Designing a minibinder for a Hymenobacter integrase core domain

How can a small helical protein cover exposed aromatic and aliphatic side chains while accommodating the charged groups beside them? This site on an integrase core domain-containing protein from Hymenobacter poses that problem, with tryptophan, tyrosine and leucine lying next to arginine, lysine and glutamate.

Target sequence: MVKVLPPIHTCCGTGRPRRPTRCWCRRGGTLSTDITYVPLAKGFLYLAAVLDWHSRYVLSWQLSNSLDVGFCLQTLAGALRVAPAPHIFNSDQGRQFTSLAYEQALLATGCRISRDGRGRATDNAFIERLWRTVKWEHIYLNPADDGHHLHHQLQAYFAYYNYRRPHQSLGGQTPAQVFAQPSFTKA

Starting binder, 92 residues: MNKFYKIMKKIASYFKEYAKKAGVKNGPEELNLVIKINESDDDNDAEKKIKKLQDEIDDTFDNFEMDDDDKYIKLEKLADKLKENLDKLAKQ

In silico complex, binder last:
């Protein structure tokens, strides 16, 4: 059984730190994942993504018609092709993320696993902010007819989000600009 | 027609109506208004309520264990409240 860290907190842009000696929004600190629901004219789809806390960069995303581990694993694999394994990988307590297959995939990377608690408003705020942004800037304003339509919309939107959308919490920079910056913690 | 899709279309129409009341031209100005709300740190009362309603709507859609009829009723009430607060914001 995978040992799960208690809920973590940050000092950057999403809430108050629970412990002042560490900030998990630092470069290489935390990636997070979550699943959200997207209604379509005909049915619905689930959207999964992996987000870098430091840069807000969306490393990977997938659509699926089922809440299964497979598309979550695909999303994780996609993220790890784009960025190295983080110190901490955060999710909620959904069955997909607590499954043996998912936990073994994370353990193979050497990262520590964190899960948000039941009072988790501050623990998973980064990816909740992502969902607010995607949904209210695009998905809800441009209701999709089917999954093919939604997929094309999200390809364009996540490219915009990563490379063109300025973020106030990043000092007006885009996620891609922050993601690409060299580390200053080499020593 | 998917009843949750109908909620999304209601929301889209409310933002289009708000954009017209705010005096913006047709086109992508509703996106600019939403980005402004999403990125604002210094919210007035209506903006704070809109952000809270957005979170509640998202949480309701993402409650995968909730009964679909109960979910639809709750979403319809939340969308109605969203419209009320967009109307208040347009009057400012």
């Amino acid at each position: 059984m995978v040992k799960v860290l208690p809920p973590i907190h940050t000092c950057c842009g999403t809430g108050r730190p629970r412990r002042p000696t560490r900030c998990w929004c630092r470069r290489g600190g935390t990636l997070s994942t979550d699943i959200t629901y997207v209604p379509l004219a005909k049915g619905f789809l689930y959207l999964a993504a992996v987000l870098d806390w430091h840069s807000r960069y969306v490393l990977s995303w997938q659509l699926s018609n089922s809440l299964d581990v497979g598309f979550c694993l695909q999303t994780l694999a996609g993220a790890l092709r784009v960025a190295p394994a983080p110190h901490i990988f955060n999710s909620d307590q959904g069955r997909q993320f607590t499954s043996l297959a998912y936990e073994q995939a994370l353990l193979a990377t050497g990262c520590r696993i964190s899960r948000d608690g039941r009072g988790r408003a501050t623990d998973n705020a980064f990816i909740e902010r992502l969902w607010r942004t995607v949904k209210w800037e695009h998905i809800y304003l441009n209701p999709a007819d089917d999954g093919h339509h939604l997929h094309h919309q999200l390809q364009a939107y996540f490219a915009y989000y990563n490379y063109r959308r300025p973020h106030q919490s990043l000092g007006g920079q885009t996620p891609a600009q922050v993601f690409a910056q060299p580390s200053f913690t080499k020593a | 027609m998917n009843k949750f899709y109908k909620i999304m279309k209601k929301i889209a129409s409310y933002f289009k109506e708000y954009a017209k009341k705010a005096g913006v031209k047709n086109g992508p100005e509703e996106l600019n208004l939403v980005i402004k709300i999403n990125e604002s740190d210094d919210d007035n009362d209506a903006e704070k309520k809109i952000k809270k309603l957005q979170d509640e709507i998202d949480d309701t859609f993402d409650n995968f264990e909730m009964d679909d009829d109960d979910k639809y009723i709750k979403l319809e009430k939340l969308a109605d409240k969203l419209k009320e607060n967009l109307d208040k914001l347009a009057k400012q």

Every structure and effect described here is computed rather than measured. Each step makes replacements in the parent sequence, the best design so far, and is judged against it. Replacements carry forward only where stated.

1. What does Y5L/E39L do? In helix 1, binder Tyr5 rests on target Leu40, Ala41 and Pro143; in helix 2, Glu39 pairs with target Arg165 and hydrogen-bonds to the Gln168 backbone. Prediction: The variant is predicted to bind far worse. Leu5 loses target Leu40, and Leu39 can form neither polar link. Either loss could be responsible.

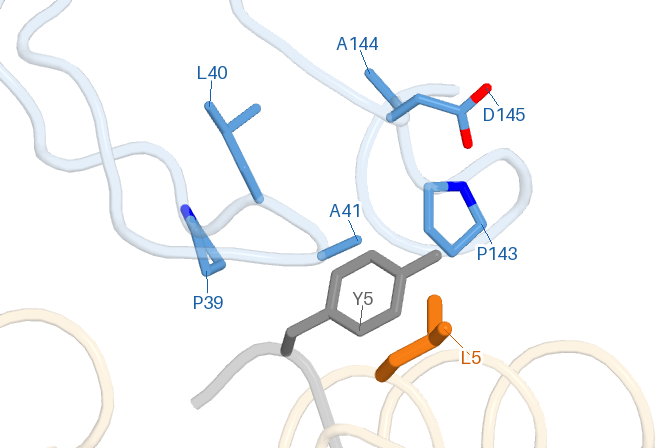
Y5L, with the old side chain gray, the new one orange, and target residues including Leu40, Ala41 and Pro143 blue. Here and below, any dashes link polar atoms that lie close in one sampled model; the description keeps to bonds found in a majority of the models.

2. Binder Asn38 in helix 2 hydrogen-bonds to target Arg129 and Glu137, and Asp58 in helix 3 to target Trp136 and Tyr140. How does N38R/D58N fare? Prediction: The pair is predicted to be harmless, without gain. Arg38 only grazes the target, while Asn58 keeps the bond to Tyr140. New backbone hydrogen bonds from binder Gln54 and Phe61 may offset the losses.

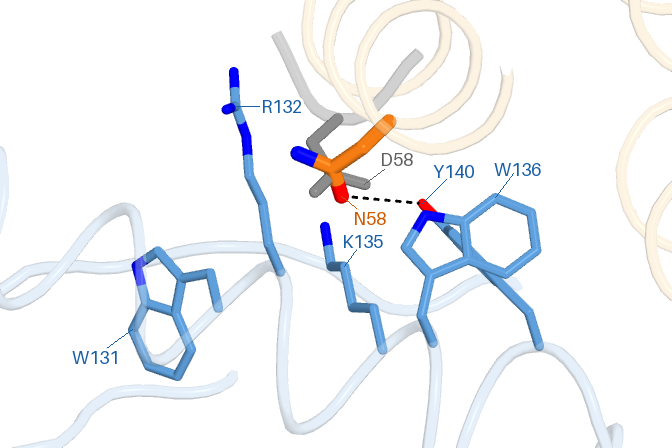
D58N beside target Arg132, Trp136 and Tyr140.

3. Binder Ala12 in helix 1 touches target Leu141. What follows from A12K? Prediction: This design is predicted to bind better and becomes the parent sequence. Lys12 lies against Leu141 and hydrogen-bonds to its backbone. A hydrocarbon stem ending in an amine plausibly suits a nonpolar patch with a carbonyl at its edge.

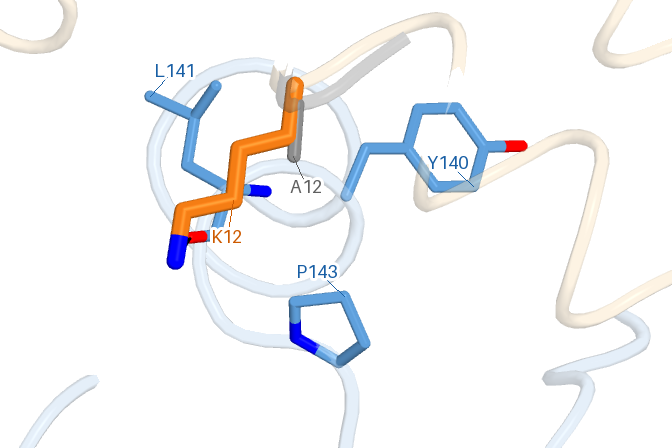
A12K beside target Tyr140, Leu141 and Pro143.

4. Does K48R matter, given that binder Lys48 in helix 3 has no lasting contact with the target? Prediction: Binding is predicted to stay about the same. Arg48 also finds no stable partner, and it preserves the positive charge.

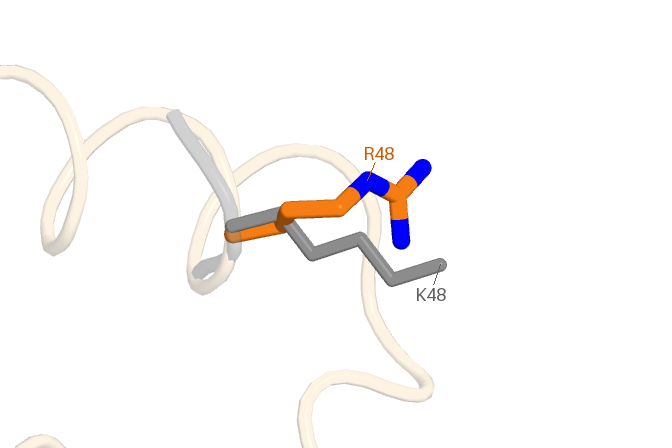
K48R, with no target residue near enough to draw.

5. What happens with Q54M/D58N? Both helix 3 residues lie against target Trp136, and Asp58 also touches target Lys135 and bonds to Trp136 and Tyr140. Prediction: Together they are predicted to be very harmful. Met54 stays on Trp136, but Asn58 lacks the Tyr140 bond and the binder shifts, taking its Phe4 and Met8 off target Pro39. The cost may thus extend beyond the replaced residues.

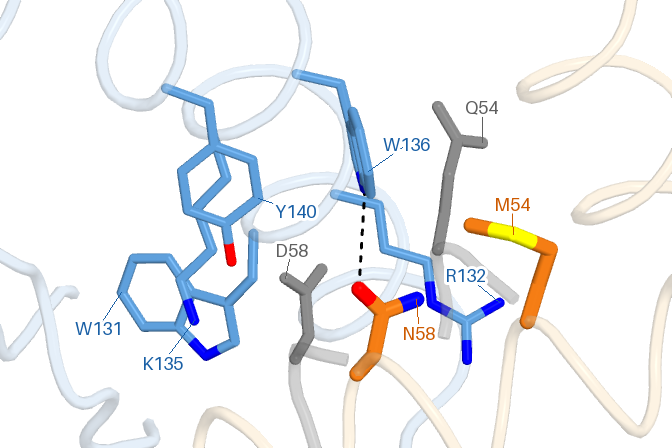
Q54M/D58N beside target Arg132, Trp136 and Tyr140.

6. Binder Phe15 in helix 1 and Gln54 in helix 3 both contact target Trp136. What does F15L/Q54M do? Prediction: The pair is predicted to be helpful, and both replacements enter the parent sequence. Each keeps Trp136, while Leu15 adds target Leu141 and Met54 adds target Arg132. Aliphatic chains may fit more closely around the indole ring, though neither replacement can be credited alone.

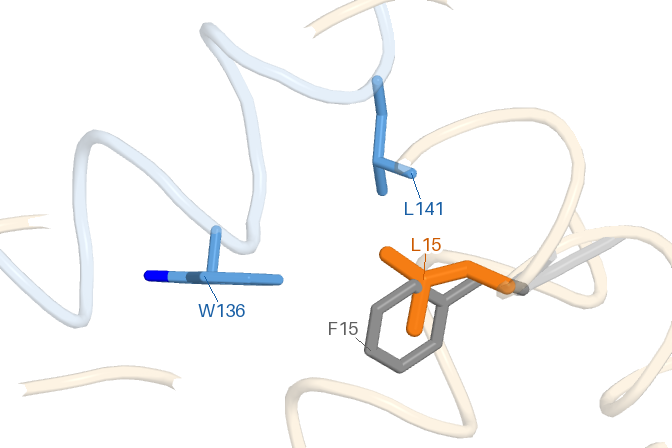
F15L beside target Trp136 and Leu141.

7. How does D58N fare alone, where binder Asp58 touches target Lys135 and hydrogen-bonds to Trp136 and Tyr140? Prediction: It is predicted to bind far worse. The binder cannot be placed reliably on the target, so there are no new contacts to explain the result.

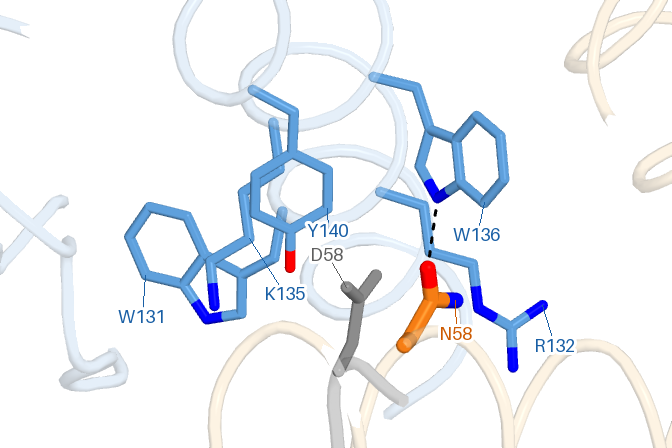
D58N with target Lys135, Trp136 and Tyr140.

8. Binder Asn2, in the opening loop, hydrogen-bonds to target Tyr37 and the Gly43 backbone; Lys12 bonds to the target's Leu141 backbone and touches Pro143. What comes of N2I/K12Y? Prediction: The combination is predicted to be very harmful. Ile2 merely brushes target Ala41, and Tyr12 only leans on Leu141. Losing the hydrogen bonds may loosen helix 1, whose Phe4 and Tyr5 leave target Pro39.

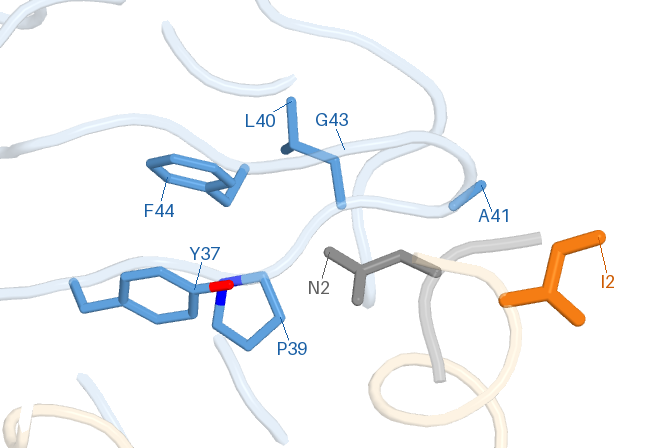
N2I beside target Tyr37, Ala41 and Gly43.

9. What if D58P replaces the binder aspartate that bonds to target Trp136 and Tyr140? Prediction: The proline variant is predicted to bind much worse. Pro58 still meets target Lys135 and Trp136 but makes neither hydrogen bond. That loss probably contributes, and proline may also strain helix 3.

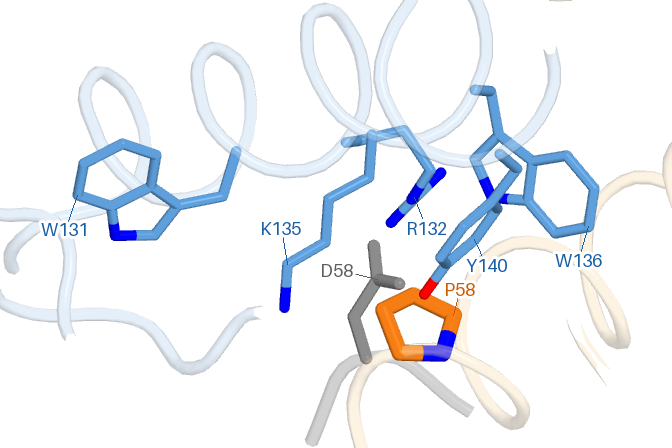
D58P beside target Lys135, Trp136 and Tyr140.

10. Binder Asn38 bonds to target Arg129 and Glu137, while Asp55 in helix 3 forms a salt bridge with target Arg132. What is the effect of N38R/D55G? Prediction: Little change in binding is predicted. Arg38 pairs with Glu137 and bonds to target Thr133, but approaches the like charges of Arg129 and Arg165. Binder Asp58 takes over the bridge that Gly55 cannot make, so gains and losses may cancel.

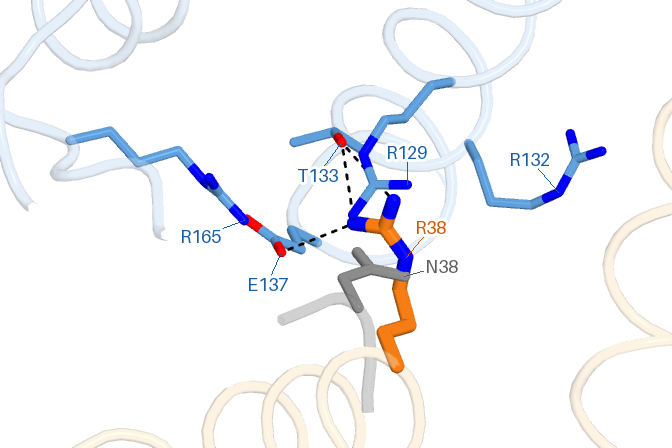
N38R among target Arg129, Thr133, Glu137 and Arg165.

11. Binder Met8 in helix 1 nestles among target Pro39, Tyr140 and Pro143. How does M8V fare? Prediction: It is predicted to be very harmful. The binder docks differently, with Val8 against target Trp136, Tyr140 and Leu141. Short, branched valine probably cannot span the space between the two prolines.

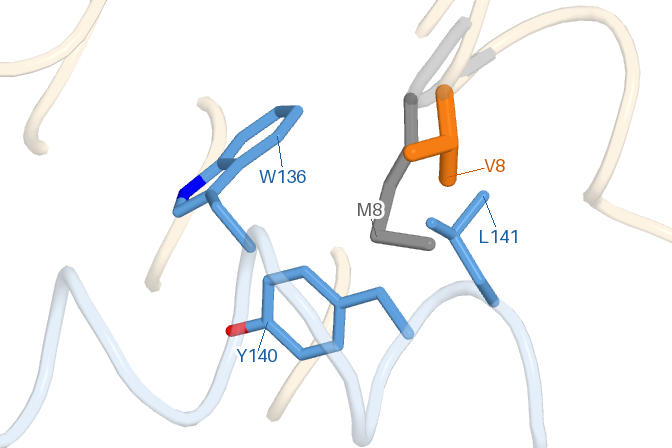
M8V near target Trp136, Tyr140 and Leu141, with the old binder laid onto the new pose.

12. What does I11L do in helix 1, where binder Ile11 covers target Trp136 and Tyr140? Prediction: The replacement is predicted to be neutral. Leu11 touches the same rings, suggesting that either branching pattern fits here.

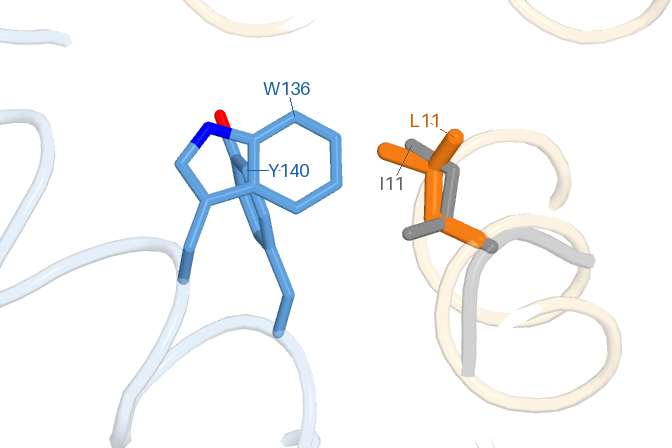
I11L beside target Trp136 and Tyr140.

13. Binder Glu30 in helix 2 rests on target Leu141, and Asp58 bonds to target Trp136 and Tyr140. What follows from E30M/D58N? Prediction: The design is predicted to bind better and becomes the parent sequence. Asn58 keeps both bonds and adds one to the target's Trp131 backbone, plausibly because an amide can donate hydrogen bonds. D58N alone is predicted to harm this same parent sequence, so Met30 matters, although its faint contact with Leu141 does not explain why.

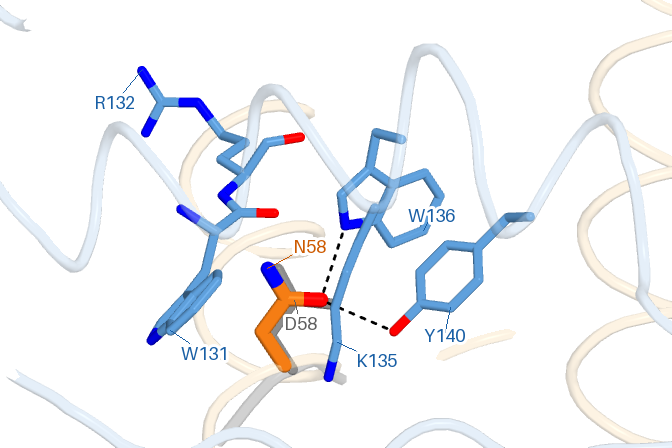
D58N beside target Trp131, Trp136 and Tyr140.

14. How does M54I/E65S fare? Binder Met54 lies against target Arg132 and Trp136, while loop residue Glu65 has no regular target partner. Prediction: The pair is predicted to be harmless but no improvement. Ile54 keeps both neighbours and Ser65 remains unengaged, so isoleucine seems an adequate substitute.

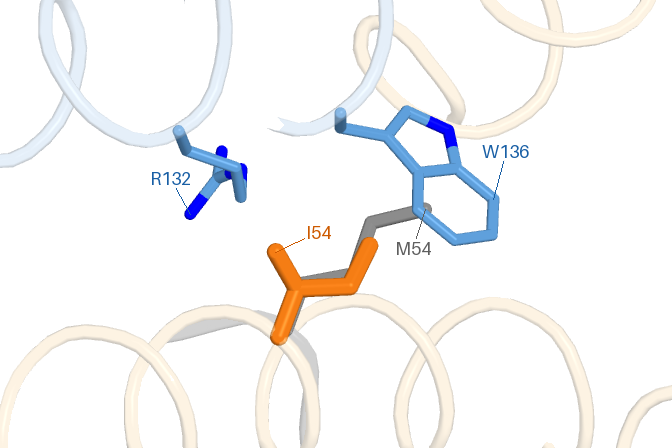
M54I beside target Arg132 and Trp136.

15. Binder Asn2 bonds to target Tyr37 and Gly43, and Met54 contacts target Arg132 and Trp136. What does N2D/M54L do? Prediction: This variant is predicted to bind worse. Leu54 preserves the methionine's contacts, whereas Asp2 loses both bonds and only skims target Leu40 and Ala41. That points toward position 2 without isolating it.

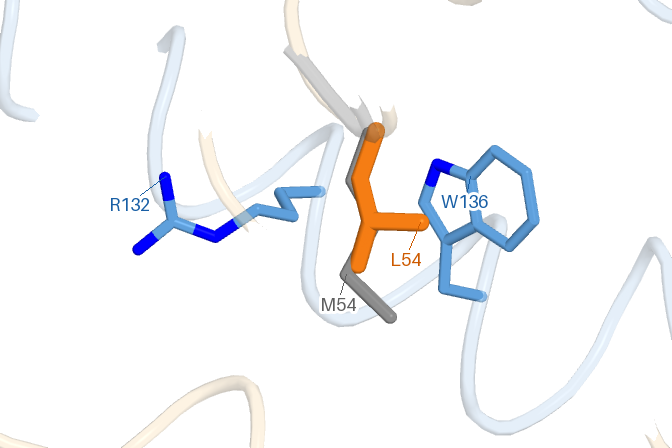
M54L beside target Arg132 and Trp136.

16. What happens with I7V/K12A in helix 1? Binder Ile7 has no persistent target contact, while Lys12 touches target Leu141 and Pro143 and bonds to the Leu141 backbone. Prediction: It is predicted to bind about as well as the parent sequence. Val7 stays unengaged, and Ala12 retains only its packing against Leu141. The lysine's earlier benefit may depend on the surrounding sequence; the contacts leave this unexplained.

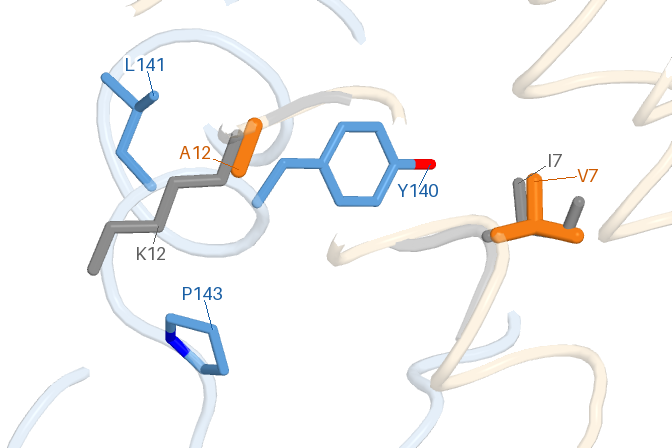
I7V/K12A with target Tyr140, Leu141 and Pro143.

17. Binder Phe4 in helix 1 sits on target Tyr37 and Pro39, and Ile57 in helix 3 on target Trp136. What is the effect of F4V/I57W? Prediction: The pair is predicted to be harmful. Trp57 adds packing and a hydrogen bond to target Tyr140, but Val4 loses Tyr37 and binder Ile11 loses Tyr140. Valine may be too small, or tryptophan may crowd its neighbours.

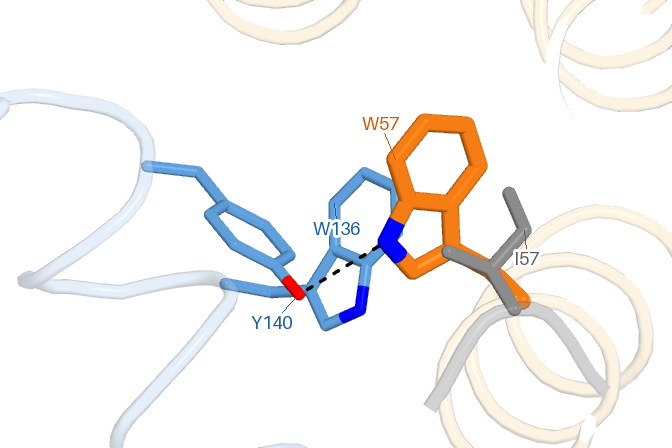
I57W beside target Trp136 and Tyr140.

The best design comes from step 13. It carries A12K/F15L/E30M/Q54M/D58N and is predicted to bind far better than the start, with a confidently modelled interface.

Final sequence: MNKFYKIMKKIKSYLKEYAKKAGVKNGPEMLNLVIKINESDDDNDAEKKIKKLMDEINDTFDNFEMDDDDKYIKLEKLADKLKENLDKLAKQ

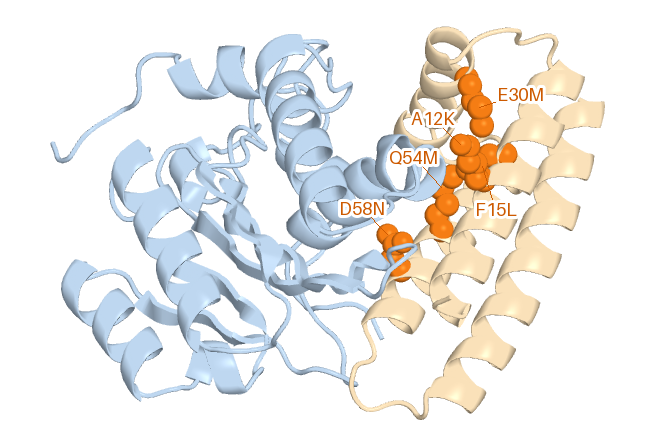
The final complex, with the target pale blue, the binder pale orange and side chains that differ from the start as orange spheres.

The predictions favor a binder that surrounds target Trp136, Tyr140 and Leu141 with aliphatic side chains: isoleucine or leucine at 11, leucine at 15, methionine or isoleucine at 54, and isoleucine at 57. Around target Pro39, they favor the binder's long Met8, with aromatic Phe4 and Tyr5 and the amide of Asn2, although those three are changed only in pairs. Binder Phe61, Asp62 and Phe64 cover the target strand around Thr36 but remain untested.

Polar groups complete the fit. Binder position 58 is best served by hydrogen bonds to target Trp136 and Tyr140, from aspartate or, alongside Met30, asparagine. Binder Glu39 and Asp55 meet the target's arginines, though their salt bridges appear replaceable when other polar contacts form, and Lys12 helps in one setting but seems dispensable in another. The predictions argue against valine at 8, proline at 58 and pairs that strip the polar links at 2 or put leucine at 5 and 39. They also caution against assuming that D58N behaves alike in every background.